# Shaping a nanobody interface against ribosomal protein uL11m

This site on large ribosomal subunit protein uL11m posed a mixed chemical problem. Its helices were rich in lysine and glutamate, whose charged tips prefer water, while nearby loops offered nonpolar phenylalanine, isoleucine and proline. A binder had to cover the greasy surface without burying charges that had no partner. The structures and outcomes described here were all computed from models of the interface, and none was measured.

Target sequence: MEVIGAINEKTMGFEGMKVPVTVVVDTDTKKYEIEIGIPSSAALIMKEIGITKGSGASGTEWVGDVSMDSIVKVAGTKLEASYATSLKSVAKTIVGTCLALGIKVEGKTPKEITAEINEGKWDEKL

Starting nanobody (VHH): QVQLVESGGGLVQAGGSLRLSCAASGRTFSVLDMGWFRQAPGKERESVAAIDWSGGTTHYADSVKGRFTISRDNSKNTVYLQMNSLKPEDTAVYYCAAVYYMGFFTERNINYWGQGTQVTVSS

Backbone model:
Amino acid sequence: MEVIGAINEKTMGFEGMKVPVTVVVDTDTKKYEIEIGIPSSAALIMKEIGITKGSGASGTEWVGDVSMDSIVKVAGTKLEASYATSLKSVAKTIVGTCLALGIKVEGKTPKEITAEINEGKWDEKL
Amino acid sequence: QVQLVESGGGLVQAGGSLRLSCAASGRTFSVLDMGWFRQAPGKERESVAAIDWSGGTTHYADSVKGRFTISRDNSKNTVYLQMNSLKPEDTAVYYCAAVYYMGFFTERNINYWGQGTQVTVSS
Repeated sequence: MEVIGAINEKTMGFEGMKVPVTVVVDTDTKKYEIEIGIPSSAALIMKEIGITKGSGASGTEWVGDVSMDSIVKVAGTKLEASYATSLKSVAKTIVGTCLALGIKVEGKTPKEITAEINEGKWDEKL
Repeated sequence: QVQLVESGGGLVQAGGSLRLSCAASGRTFSVLDMGWFRQAPGKERESVAAIDWSGGTTHYADSVKGRFTISRDNSKNTVYLQMNSLKPEDTAVYYCAAVYYMGFFTERNINYWGQGTQVTVSS
């Protein structure tokens, strides 16, 4: 049965990460359809910087630093699944998740980056 | 956010070559993984080739491996598909496609689509 091979093919690019996978099988025809769910924002952020665990003391202990390009990737991926209408709005939510995880953005705290986004300093990317 | 415009399609004899280009506009090209889908008449759209944002990793459908080469030039915001040894079975509308993560390079999960360019391979 090719189902395992098809799941492996569809999850390439997410190795070492937990991704939601749904397999729908028509028991009469034995045809199947594989659906890949979008990982959580936290999982995507941690994948971007190569860590498996966030900070146990967020706000006082920082465990990583993520680029704005990575924020754009995570935000763009989540945009279609969100109620937000803009990449900028979703990006601020992703920056908020970085705070919870103890991750700086562009070497700055998430609060500093959110202020810069609101000031338009990242409009070339957002 | 991002617009993708394909060019380079046309009519070619079997055994010939074509080079498709996909020019991207917008602010996020450099983080996008990109590639090509095709849709032959009466068939579902299928992936053909993909290349990651850095150009370091490529993927090909078995039916085109060894004949097609995908590449990208990030200074020109452009992705190319070099198609050699073309067969009538390669006749299709070819679509440029982009995603933020390669794992979503499937028809349902593509973030941005081009309008398509026709490739016709005569026998």

Residues are numbered sequentially along each chain, not by an antibody scheme. At the start, the binder's CDR1 placed R27 against target residues 123 to 126, T28 against target V72, and V31 against target D69 and K73. From CDR3, Y100 and Y101 met mainly the target's helices, and F104 mainly its loops. Each round made one change to the incumbent, meaning the best binder so far.

## CDR3 and the helical face

In round 1, the change under test was Y to L at position 101, and the result was a looser predicted binder than the incumbent. The tyrosine had nestled among target F14, L44, E48, K73 and T77 and hydrogen-bonded to E48. With leucine, the binder could not be placed reliably. Leucine is shorter and has no hydroxyl, so it probably left the glutamate without its partner.

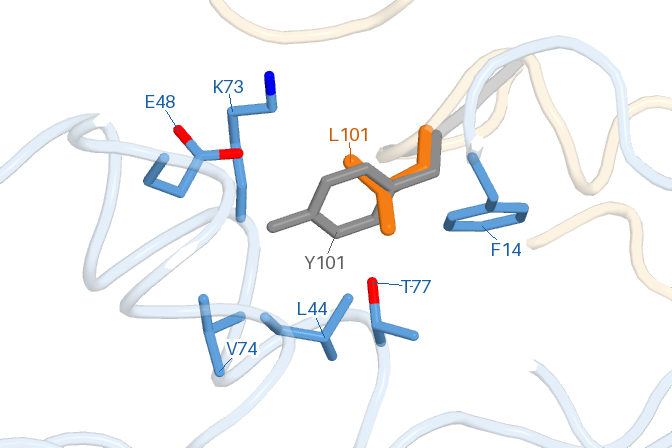
Y to L at position 101, laid onto the earlier pose, with the old side chain gray, the new one orange, and target F14, L44, E48, K73, V74 and T77 blue. Each close-up shows one of several predicted models, with close polar atoms joined by dashes; the description keeps to bonds found in a majority of the models.

In round 2, the variant with N to Q at position 111 performed better than the incumbent in the predictions. Asparagine had only grazed target G76, whereas glutamine hydrogen-bonded to that residue's backbone and rested against target E80. The extra methylene plausibly brought the same amide group within bonding distance. Q111 was carried forward.

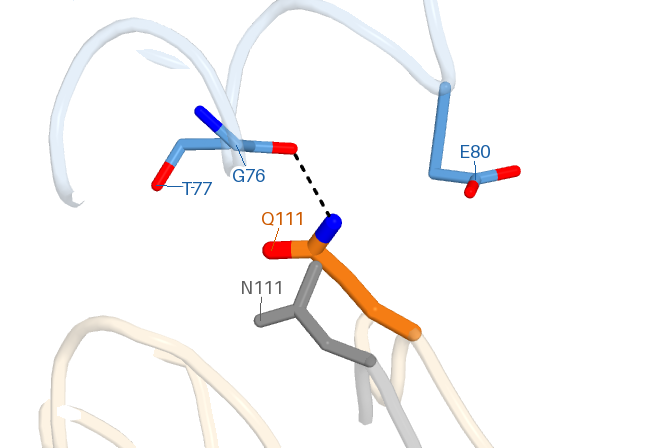
N to Q at position 111, with target G76, T77 and E80.

Predicted binding after round 3's change, Y to D at position 100, was far worse than the incumbent's. The tyrosine had lain over target K73 and G76, and the aspartate variant had no dependable pose. A glycine leaves a flat spot on a helix that a ring can cover, and a short, charged side chain was probably a poor replacement.

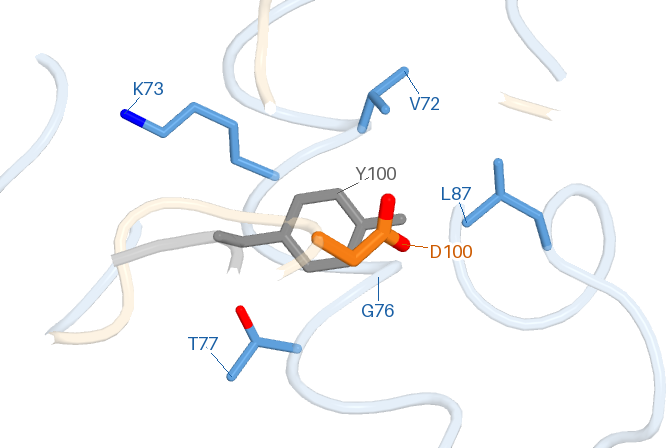
Y to D at position 100, laid onto the earlier pose, with target V72, K73, G76, T77 and L87.

In round 4, Y to F at position 112 was predicted to make the binder looser than the incumbent. The tyrosine had just brushed target E80, and phenylalanine made no consistent contact. Elsewhere, binder Y101 lost its packing against target E48, and binder F104 lost target P39. Removing the hydroxyl may therefore have shifted how CDR3 sat.

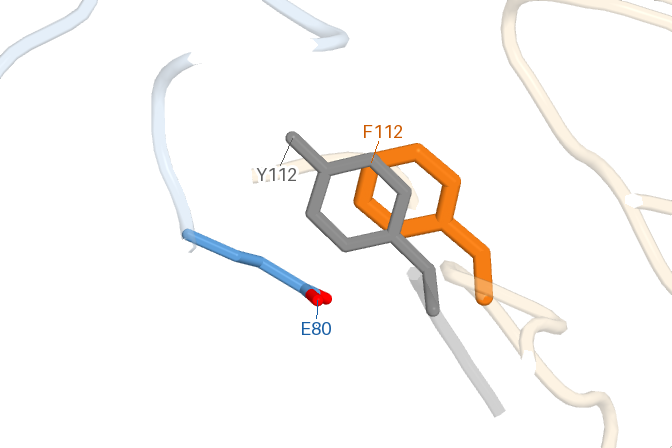
Y to F at position 112, with target E80.

Round 5's change, Y to K at position 101, seemed to hurt predicted binding badly. The tyrosine had contacted target F14, L44, K47, E48, K73 and T77, while the lysine variant found no convincing placement. Lysine could in principle pair with target E48, but it gave up the ring and would have brought a positive charge near target K47 and K73, which may have outweighed any attraction.

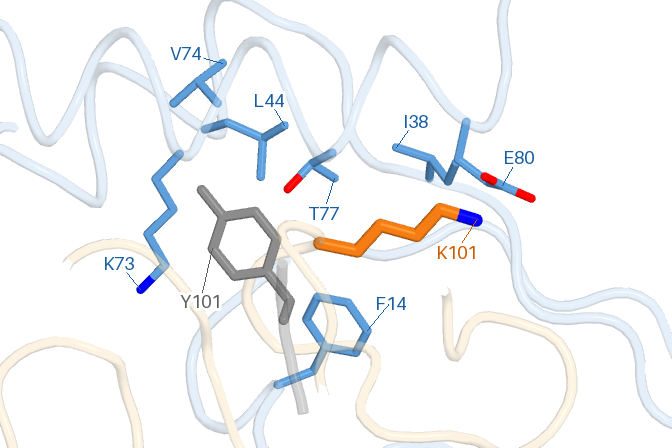
Y to K at position 101, with target F14, I38, L44, K73, V74, T77 and E80.

## CDR1 and CDR3 side by side

Round 6 evaluated T to W at position 28, and the resulting binder was modelled as looser than the incumbent. Threonine had sat against target V72, but with tryptophan the pose was uncertain. The large indole may not have fitted there, though no other substitution tested that idea.

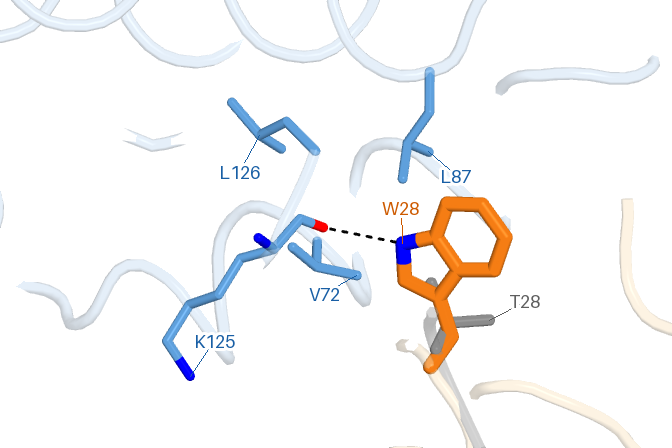
T to W at position 28, with target V72, L87, K125 and L126.

In round 7, the variant with G to F at position 103 was predicted to perform better than the incumbent. Glycine had made only glancing contact with target K10 and F14, while the new ring packed against F14. Covering an exposed aromatic residue from a position that had lacked a side chain was the likely benefit. The new incumbent carried F103 and Q111.

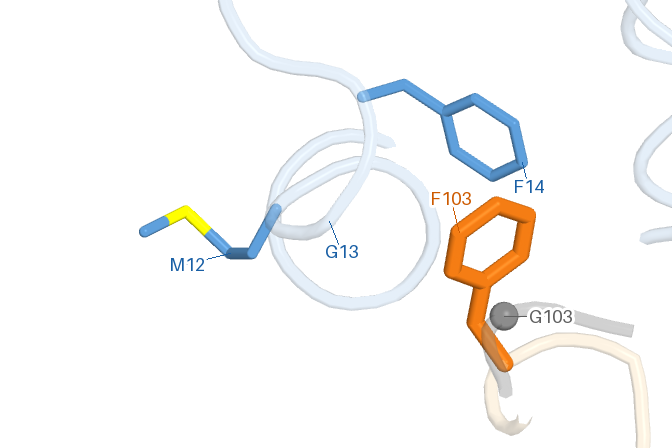
G to F at position 103, with target M12, G13 and F14.

After Q to N at position 111 in round 8, computed binding was worse than the incumbent's. The hydrogen bond to the backbone of target G76 disappeared, leaving faint contact with target G76 and E80. This reversal of round 2 supported the idea that the amide needed glutamine's reach, and Q111 stayed.

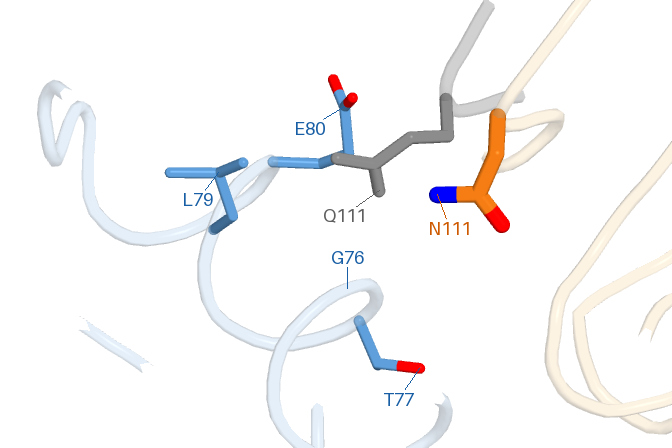
Q to N at position 111, with target G76, T77, L79 and E80.

In round 9, Y to I at position 100 gave a binder expected to be far looser than the incumbent. The tyrosine's packing over target K73 and G76 gave way to an unreliable pose. Since isoleucine is uncharged, charge alone could not account for the losses at this position. A broad, flat ring seemed to matter more than greasiness.

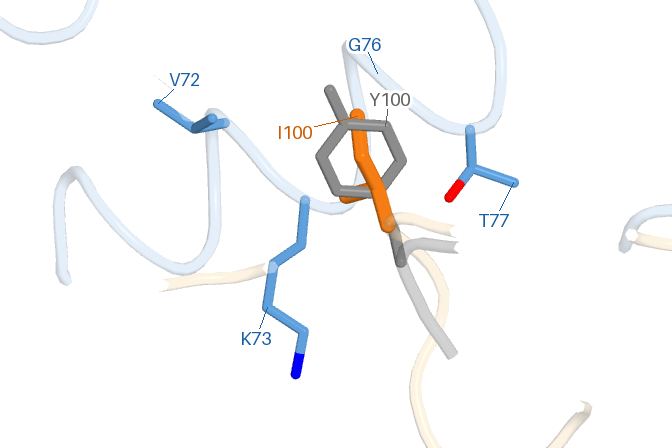
Y to I at position 100, laid onto the earlier pose, with target V72, K73, G76 and T77.

The change in round 10, V to E at position 31, appeared to do great harm to predicted binding. Valine had rested against target D69 and K73, and the glutamate variant could not be positioned with confidence. Repulsion from D69, or the cost of burying a carboxylate, probably exceeded anything gained from K73.

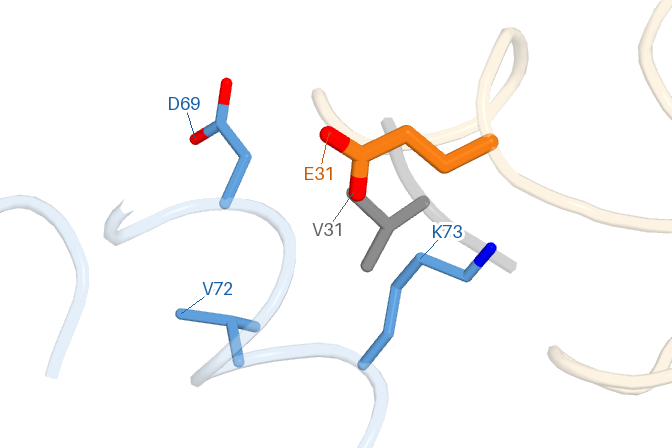
V to E at position 31, with target D69, V72 and K73.

Round 11 tested Y to T at position 100, and the result was a far looser predicted binder than the incumbent. No trustworthy pose replaced the one in which tyrosine covered target K73 and G76. Threonine kept a hydroxyl but, like aspartate and isoleucine, lacked the ring and its reach, the simplest explanation for all three results.

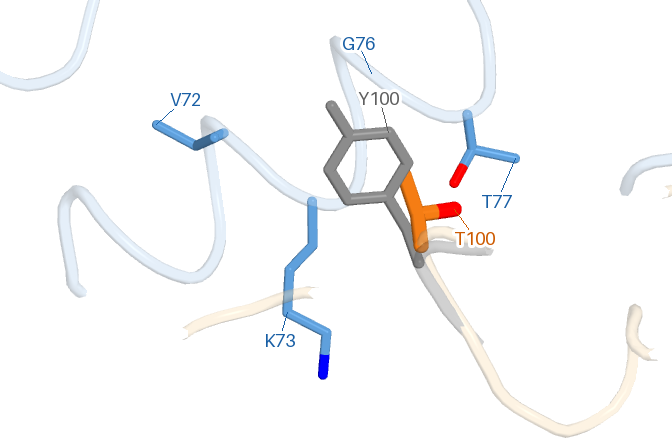
Y to T at position 100, laid onto the earlier pose, with target V72, K73, G76 and T77.

## The middle and base of CDR3

In round 12, the variant with F to I at position 104 performed on par with the incumbent in the predictions. Phenylalanine had touched target I38 and P39, and isoleucine kept only I38. However, binder F103 picked up target P39, and binder N109 gained a hydrogen bond to the backbone of target I36. These adjustments apparently offset the loss, but with no clear gain, F104 was retained.

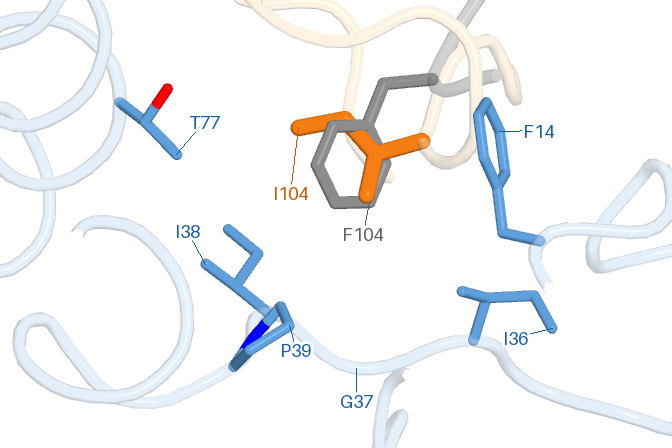
F to I at position 104, with target F14, I36, G37, I38, P39 and T77.

Round 13 applied Y to L at position 101 to the current incumbent, and modelled binding was worse. This time leucine had a defined position against target L44, K73 and T77, but it lacked the tyrosine's packing and hydrogen bond with target E48. Nonpolar contact alone did not seem to make up for losing the glutamate.

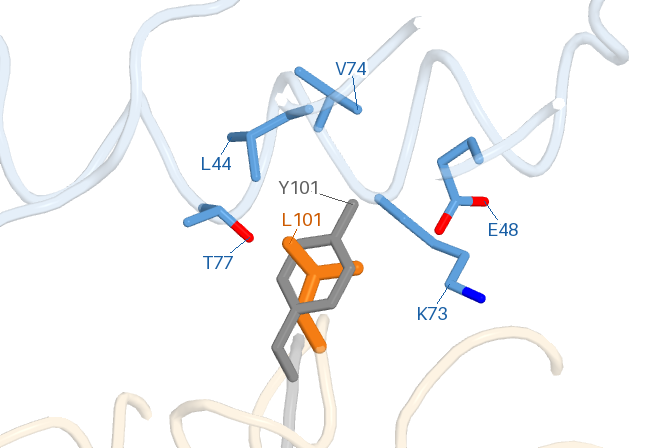
Y to L at position 101, with target L44, E48, K73, V74 and T77.

In round 14, Y to P at position 112 was predicted to loosen binding relative to the incumbent. Neither residue held a lasting contact with the target, yet neighbouring binder Q111 lost its hydrogen bond to target G76. Proline restricts the backbone and may have pulled that glutamine out of line.

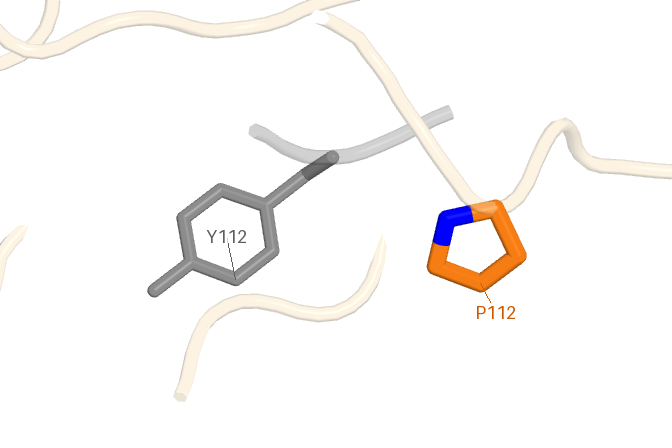
Y to P at position 112, with the old binder laid onto the new pose and no target residue near enough to draw.

Round 15's change, Y to S at position 112, seemed to hurt computed binding severely. The tyrosine had no stable target contact, yet the serine variant had no reliable pose, so direct contacts did not explain the result. Taken with the phenylalanine and proline variants, it suggested that the whole tyrosine helped support the base of CDR3.

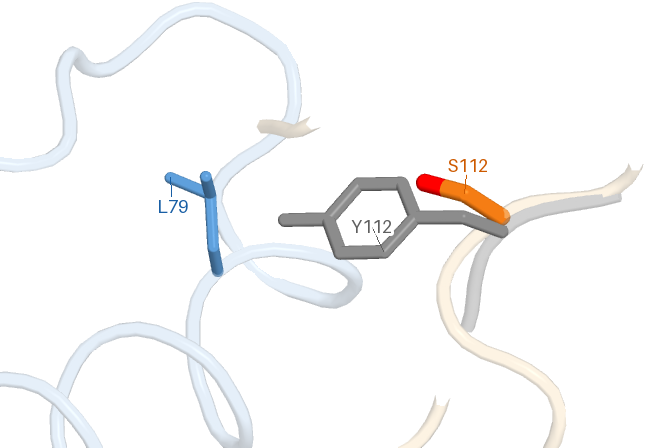
Y to S at position 112, laid onto the earlier pose, with target L79.

Round 16 examined Y to W at position 101, and the binder was predicted to be far looser than the incumbent. Tyrosine had fitted among target L44, E48 and K73, whereas tryptophan left the placement in doubt. An indole is aromatic and can donate a hydrogen bond, but it was probably too wide, with its donor poorly located for E48.

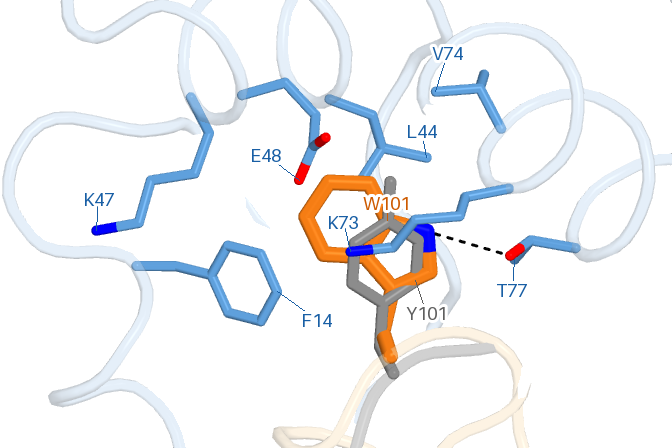
Y to W at position 101, with target F14, L44, K47, E48, K73, V74 and T77.

In round 17, the variant with Y to H at position 101 performed far worse than the incumbent in the models. It yielded no credible pose to compare with the tyrosine's contacts at target L44, E48 and K73. The smaller, more polar ring may have been unable to fill the site and reach E48 at once.

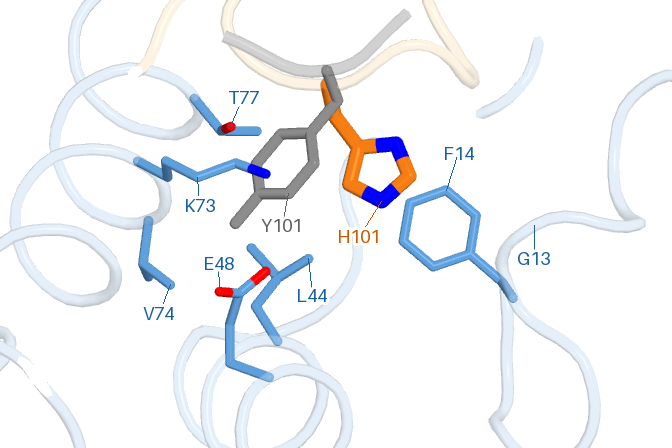
Y to H at position 101, with target G13, F14, L44, E48, K73, V74 and T77.

After T to V at position 106 in round 18, predicted binding was better than the incumbent's. Threonine had made no persistent contact, while valine packed against target T11. Binder E44 also gained a salt bridge to target K10, binder S47 met target M12, and binder H59 met target F14, although binder F103 lost F14. Swapping a hydroxyl for a methyl at nearly constant size may have let this side of the nanobody settle closer, engaging the framework and CDR2. V106 was kept.

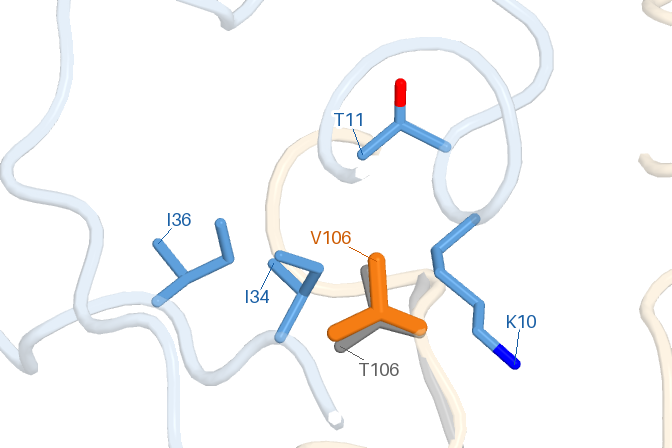
T to V at position 106, with the old binder laid onto the new pose and target K10, T11, I34 and I36 drawn.

## The whole interface

The best design combined N to Q at position 111, G to F at position 103 and T to V at position 106. It was predicted to bind far better than the starting nanobody, although confidence in its modelled interface was only moderate.

Final sequence: QVQLVESGGGLVQAGGSLRLSCAASGRTFSVLDMGWFRQAPGKERESVAAIDWSGGTTHYADSVKGRFTISRDNSKNTVYLQMNSLKPEDTAVYYCAAVYYMFFFVERNIQYWGQGTQVTVSS

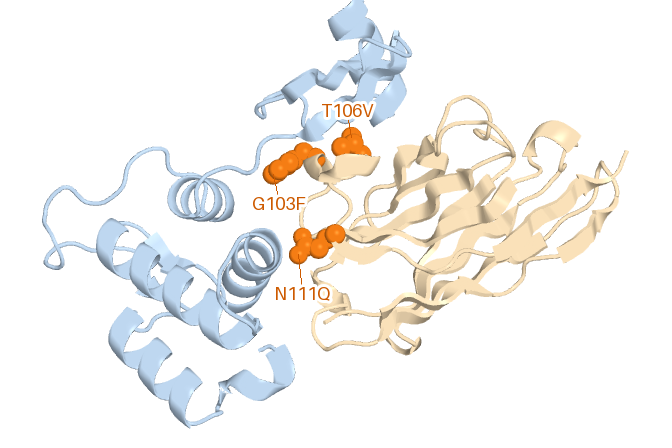
The final complex, with the target pale blue, the binder pale orange and the side chains that differ from the start as orange spheres.

On the target's helices, the predictions favored tyrosine at binder positions 100 and 101, the first lying over target K73 and G76 and the second fitting among target L44, E48 and K73 with a hydrogen bond to E48. They also favored an amide at binder position 111 long enough to reach the backbone of target G76.

Toward the target's loops, they favored nonpolar side chains. Binder F103 ended up against target V19 and K47, V106 sat on target T11, and position 104 accepted phenylalanine or isoleucine. Binder M102 and F105 helped cover target F14, and binder R108 formed salt bridges with target E33 and E35, though these positions were never varied.

The predictions disfavored smaller, nonaromatic residues at binder position 100, every replacement tried at 101, glutamate at 31 and tryptophan at 28. They also favored leaving Y112 in place, even though it hardly met the target.